Designing a nanobody against a HicB family protein

The target is a HicB family protein from Coriobacteriia, possibly a single domain of it: MSKYTAKVQKADGWWVIEVPEIGYCTQARNYSELNTMTRDLIKITTDDEDIDVAYEYDLPSEVAEAVELKRQAAELEARAMRTQGIAAKKLHDMGVSLRDIGALLGISHQRAHQLVKAR

The starting nanobody, numbered sequentially along its chain: QVQLQESGGGLVQPGGSLRLSCAASGDFSSDLQVGWYRQAPGHQRELVAVKLSGGPADYTESVKGRFTISRDNARKMVYLQMNSLKPEDTAVYYCNAALIRRRGGRSRIYAYWGQGTQVTVSS

The predicted pose of the binder on its target:
Amino acid sequence: MSKYTAKVQKADGWWVIEVPEIGYCTQARNYSELNTMTRDLIKITTDDEDIDVAYEYDLPSEVAEAVELKRQAAELEARAMRTQGIAAKKLHDMGVSLRDIGALLGISHQRAHQLVKAR
Amino acid sequence: QVQLQESGGGLVQPGGSLRLSCAASGDFSSDLQVGWYRQAPGHQRELVAVKLSGGPADYTESVKGRFTISRDNARKMVYLQMNSLKPEDTAVYYCNAALIRRRGGRSRIYAYWGQGTQVTVSS
Repeated sequence: MSKYTAKVQKADGWWVIEVPEIGYCTQARNYSELNTMTRDLIKITTDDEDIDVAYEYDLPSEVAEAVELKRQAAELEARAMRTQGIAAKKLHDMGVSLRDIGALLGISHQRAHQLVKAR
Repeated sequence: QVQLQESGGGLVQPGGSLRLSCAASGDFSSDLQVGWYRQAPGHQRELVAVKLSGGPADYTESVKGRFTISRDNARKMVYLQMNSLKPEDTAVYYCNAALIRRRGGRSRIYAYWGQGTQVTVSS
């Protein structure tokens, strides 16, 4: 897994991103687009699919920490949701009832049913 | 300051070609990174092509071999030659220039955008 640094600044209504390891920069209009724009830049210039990006924000340290922690929490939440789906399917394959799957995973019987039936 | 103005967009048949032009005014330094981005309805703006001054050009996978970015520093122009156009190339195309200034171990990035030009590939 190749590691890259994204140096992020806010300038004139844009989020601007420099990736020093490749010598390019890119921009995003909205903060929510920042990760996608950064990964696209790295992919296009290196053809590397397996990348790890560390973000460095040119913001007050309290703001930079809060922003990065929030981003990491969202990624962990997405992974937890996917893992819960895998767990529900495995429990179902073991013969655990949907009621008990729901109790084990802390979700409703209806939600356990949905996760077991999802692709 | 750099100001950018795109032209050359339009309606074209699949398999056709277009050449987009981007005229720069102001301080168009040879140090600028130049690029083209595009945005289709309902999608985020995506990088299409990027070029450092004096360096190679890089392209998103879906346009490699079909699109060519170039620049003419004397005329302050950036171009995107688009060949073998497909319906999925339909988007607003934006010219971009960026300058990275480094002082005392710190970088500052200045970025400039045009207003965009519509490219439509449809039968």

All structures and binding effects here are computed by a model, not measured.

Problem. What does the binder mutation Gln33→Met, in CDR1, do to the starting design?

Solution. The modelled interface deteriorates sharply. Gln33 rests against target Tyr24 and Cys25 and hydrogen bonds to the Cys25 backbone, whereas the mutant cannot be placed reliably. Methionine has similar reach but no amide, so the missing hydrogen bond may contribute.

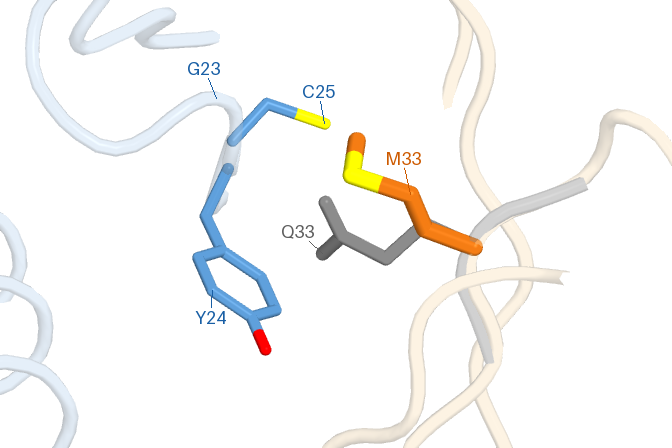
Gln33→Met overlaid on the earlier pose, with the old side chain gray, the new one orange and target Gly23, Tyr24 and Cys25 blue. Each close-up shows one of several predicted models, with close polar atoms joined by dashes; only those that persist from model to model count as bonds in the text.

Problem. How does Arg102→Lys, in CDR3, compare with the current lead?

Solution. Predicted binding is essentially unchanged. Arginine forms a salt bridge with target Glu18, which lysine only grazes. The bridge may add little, or retaining a positive charge may be enough. The starting design stays the lead.

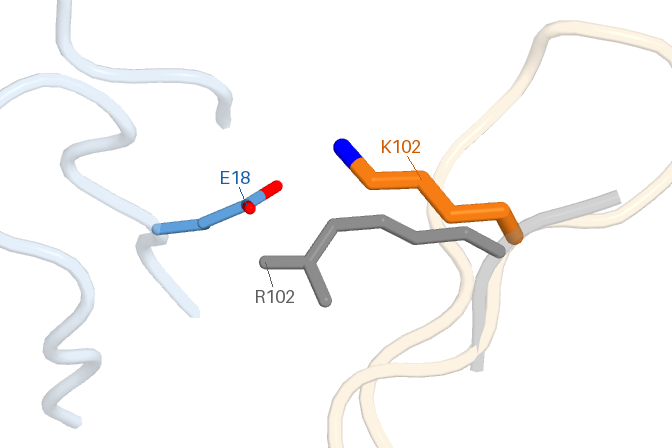
Arg102→Lys beside target Glu18.

Problem. What follows from reversing a CDR2 charge with Asp58→Lys?

Solution. Predicted binding is greatly improved, and this mutant becomes the current lead. Lysine gives up the aspartate's hydrogen bond to target Tyr24 but still lies against the helix residues Ile44 and Thr45. An unfavorable approach between binder Glu61 and target Asp47 also disappears. Plausibly, a positive side chain suits this acidic neighborhood, while its long carbon stem covers the helix.

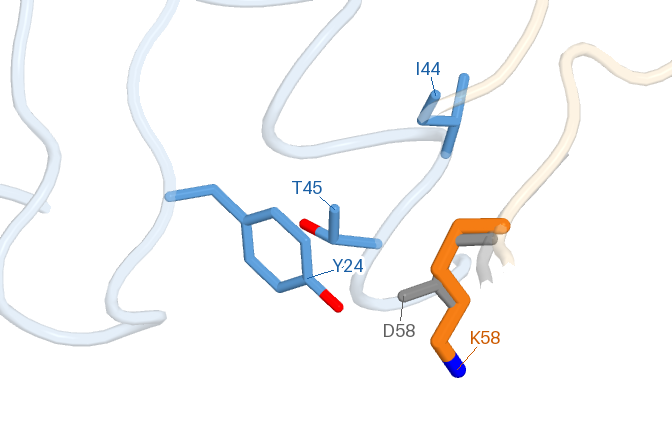
Asp58→Lys with target Tyr24, Ile44 and Thr45.

Problem. What is the effect of Ile100→Leu in CDR3?

Solution. It is expected to reduce affinity. Isoleucine contacts target Glu18 and Cys25, on two strands, while leucine keeps only Glu18. The two are equally large, so the position of the branch seems to matter.

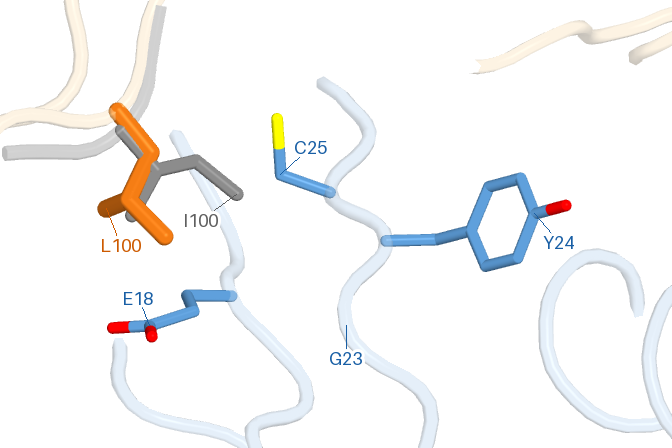
Ile100→Leu with target Glu18, Gly23, Tyr24 and Cys25.

Problem. How does the current lead respond to Lys58→Ile?

Solution. The mutation is predicted to be severely damaging. The binder adopts a different pose, and residue 58 leaves target Ile44 and Thr45 for Val16 and Cys25. A hydrophobic side chain alone seems insufficient beside the helix; lysine's charge or flexible reach may be needed.

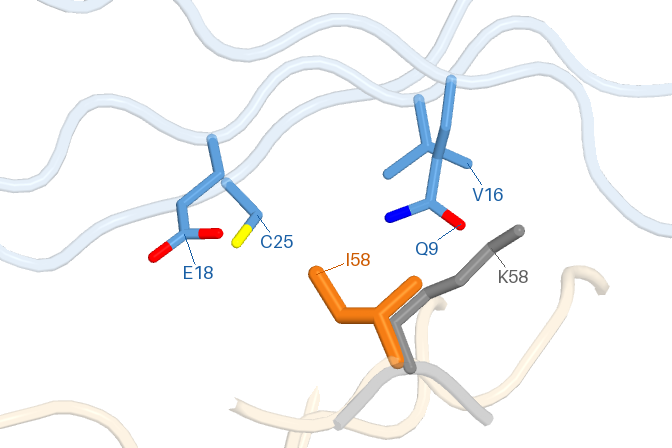
Lys58→Ile, with the old binder overlaid on the new pose, near target Gln9, Val16, Glu18 and Cys25.

Problem. What happens with Asn96→Asp in CDR3?

Solution. The modelled interface deteriorates. Asparagine hydrogen bonds to target Gln27, but aspartate hardly reaches it, and binder Ala111 loses its Gln27 contact too. Aspartate is similar in shape yet charged and unable to donate a hydrogen bond, which suggests the neutral amide is important.

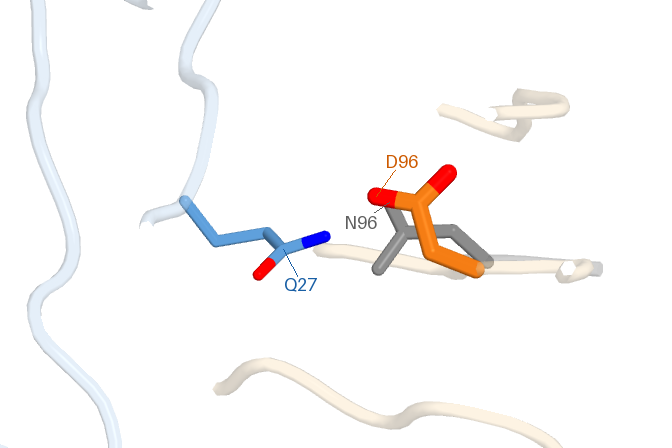
Asn96→Asp beside target Gln27.

Problem. How does an aromatic ring fare in Ile100→Phe?

Solution. Predicted binding is greatly reduced. No dependable pose emerges, so there are no new contacts to inspect. The ring may be too bulky for the space isoleucine fills against target Glu18 and Cys25.

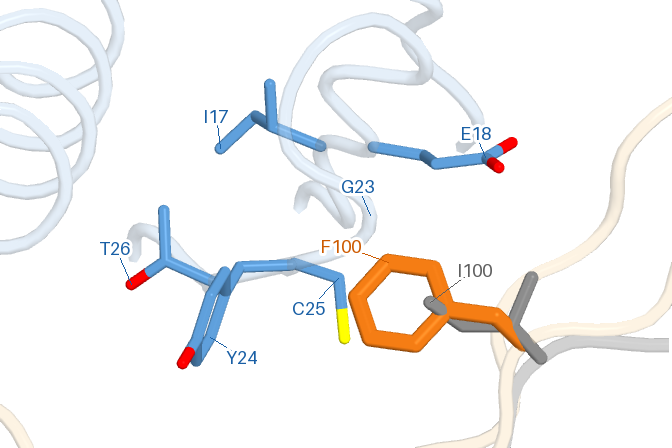
Ile100→Phe overlaid on the earlier pose, near target Glu18, Tyr24, Cys25 and their neighbors.

Problem. What does Asn96→Tyr do to the current lead?

Solution. It is expected to reduce affinity sharply. The hydrogen bond to target Gln27 goes, as does binder Ala111's contact there, and tyrosine merely brushes target Cys25. As with aspartate, losing the amide appears costly, and extra bulk may compound the loss.

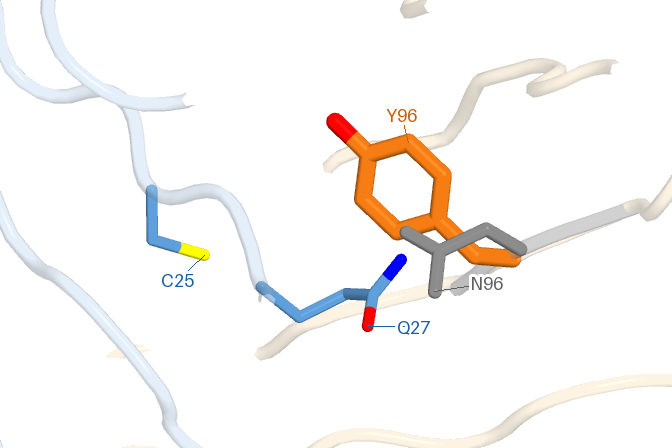
Asn96→Tyr with target Cys25 and Gln27.

Problem. What is the outcome of Val50→Tyr in CDR2?

Solution. The modelled interface deteriorates markedly. Valine sits against target Tyr24, while the mutant has no trustworthy placement. A second ring probably crowds a spot that suits a compact hydrophobic group.

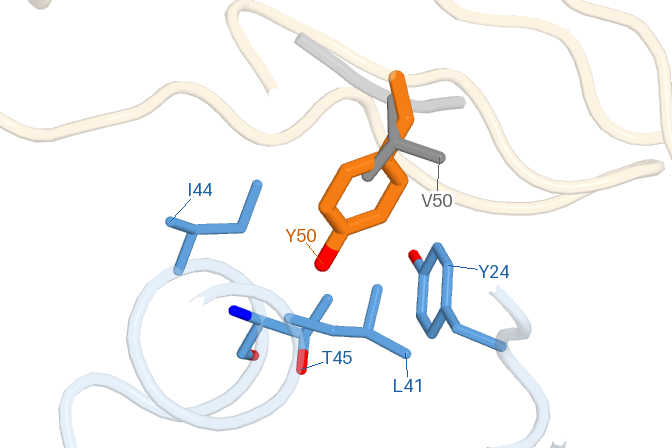
Val50→Tyr overlaid on the earlier pose, with target Tyr24, Leu41, Ile44 and Thr45.

Problem. What comes of shortening a side chain with Ile100→Ala?

Solution. The mutation is predicted to be damaging. Alanine retains target Glu18 but loses Cys25, and a new contact between binder Ile109 and target Ile17 does not compensate. Together with the leucine and phenylalanine mutants, this suggests the site selects for both size and shape.

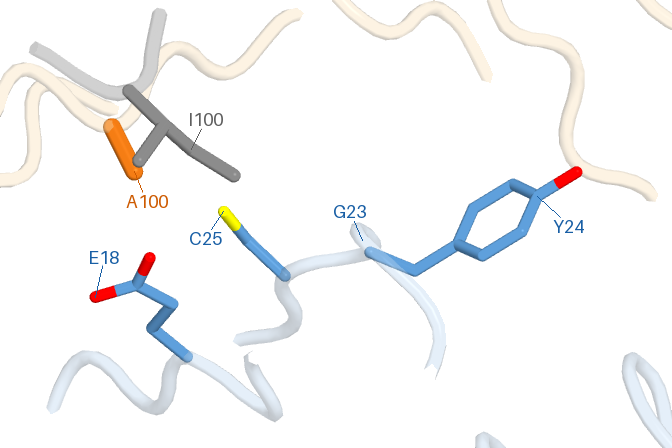
Ile100→Ala with target Glu18, Gly23, Tyr24 and Cys25.

Problem. How does Tyr59→Met, in CDR2, affect the design?

Solution. It is predicted to be advantageous, and the mutant becomes the current lead, keeping Lys58. Both side chains make only glancing contact with target Ile44, so their contacts do not explain the gain. Neighboring binder Lys58 hydrogen bonds to the target Thr45 backbone in this lead, so an indirect effect is possible.

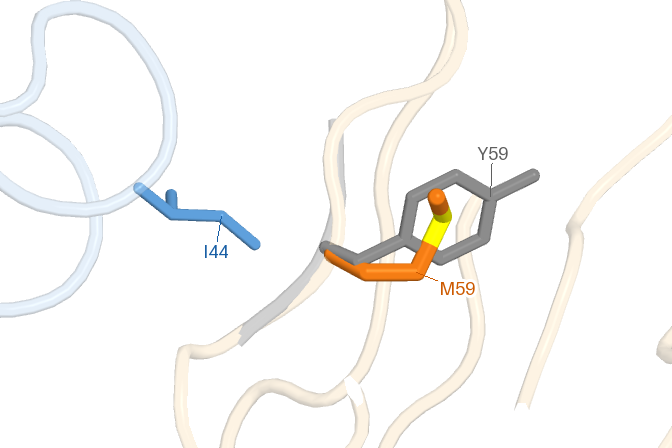
Tyr59→Met beside target Ile44.

Problem. What does Leu52→Tyr, in CDR2, do to this lead?

Solution. Predicted binding is reduced by a wide margin. Leucine presses against target Tyr24, but the mutant's position on the target is uncertain. As at binder position 50, an aliphatic group seems to fit beside that ring better than a bulkier tyrosine.

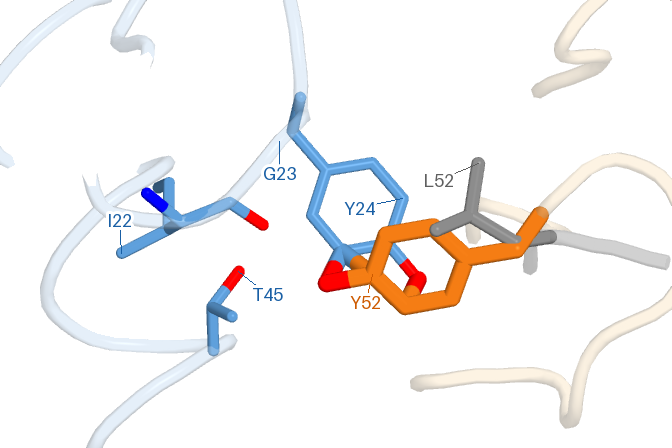
Leu52→Tyr overlaid on the earlier pose, with target Ile22, Gly23, Tyr24 and Thr45.

Problem. What is the effect of removing a CDR3 charge with Arg108→Ser?

Solution. The mutation is predicted to be tolerated, with no clear gain, and is not carried forward. Arginine and serine both just skim target Gln9, consistent with a peripheral position where size and charge matter little.

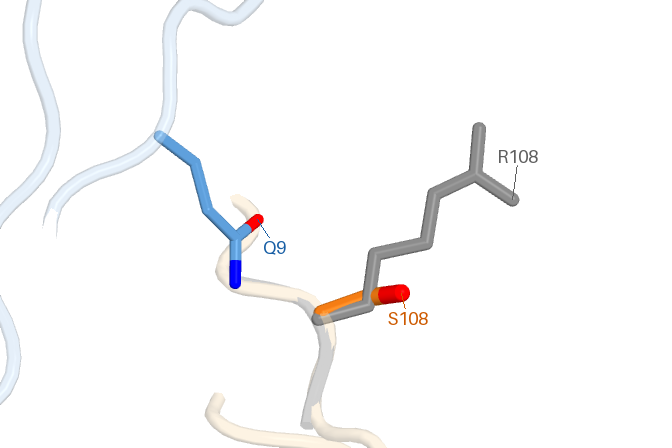
Arg108→Ser beside target Gln9.

Problem. How does Lys58→Tyr compare with the current lead?

Solution. The modelled interface deteriorates steeply. Lysine's contacts with target Ile44 and Thr45 vanish, including the backbone hydrogen bond. In a different pose, tyrosine hydrogen bonds to target Glu18 and lies against Glu18 and Cys25. Both uncharged replacements thus shift the binder, suggesting that lysine helps anchor it at the helix.

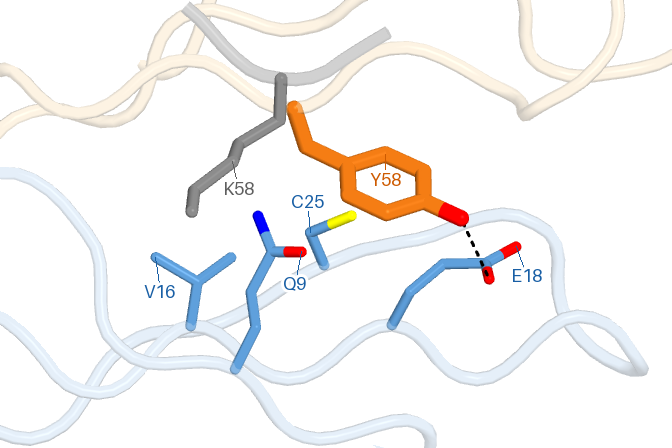
Lys58→Tyr, with the old binder overlaid on the new pose, near target Gln9, Val16, Glu18 and Cys25.

Problem. What results from Gln33→Asn in CDR1?

Solution. A large reduction in affinity is expected. The mutant finds no convincing pose to replace the one in which glutamine engages target Tyr24 and the Cys25 backbone. Asparagine keeps the amide but is one carbon shorter, while methionine had length without the amide, so the site probably needs both.

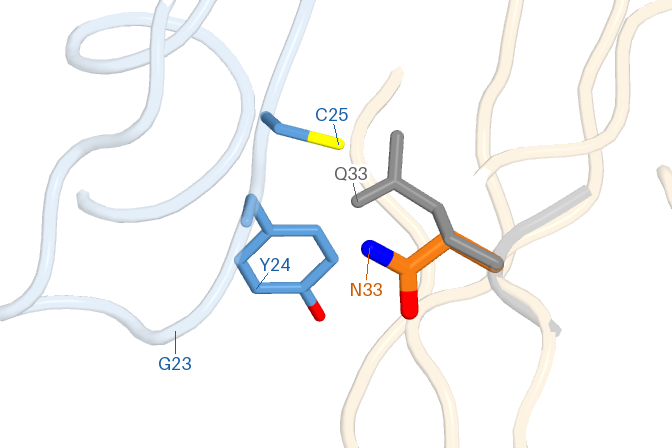
Gln33→Asn overlaid on the earlier pose, with target Gly23, Tyr24 and Cys25.

The best design overall carries Asp58→Lys + Tyr59→Met. Its predicted binding is greatly improved over the start, although confidence in the modelled interface is only moderate.

Its sequence: QVQLQESGGGLVQPGGSLRLSCAASGDFSSDLQVGWYRQAPGHQRELVAVKLSGGPAKMTESVKGRFTISRDNARKMVYLQMNSLKPEDTAVYYCNAALIRRRGGRSRIYAYWGQGTQVTVSS

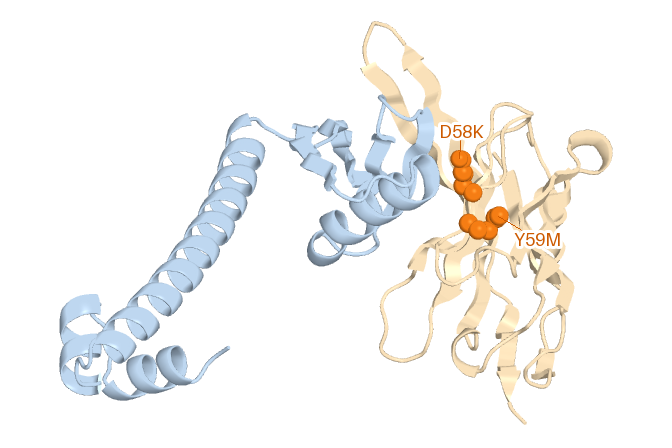
The final complex, with the target pale blue, the binder pale orange and the changed side chains as orange spheres.

Along the target's strands, the predictions favor closely fitted side chains. These are a long amide at binder position 33 for the Cys25 backbone, a short neutral amide at 96 for Gln27, isoleucine at 100 against Glu18 and Cys25, and aliphatic residues at 50 and 52 around Tyr24. At the target's Ile44 and Thr45, they favor a long, positive lysine at binder position 58, with methionine preferred to tyrosine at 59.

Other modelled contacts were never tested by mutation. They include binder Tyr37, Leu47 and Trp113 against target Thr26, Leu41 and Trp14, respectively, and salt bridges from binder Lys64 and Arg106 to target Asp47 and Asp58.

Binder positions 102 and 108 appear forgiving of the substitutions tried. The predictions argue against aromatic rings at 50, 52, 58, 96 and 100, negative charge at 58 or 96, and even conservative replacements of Gln33 or Ile100.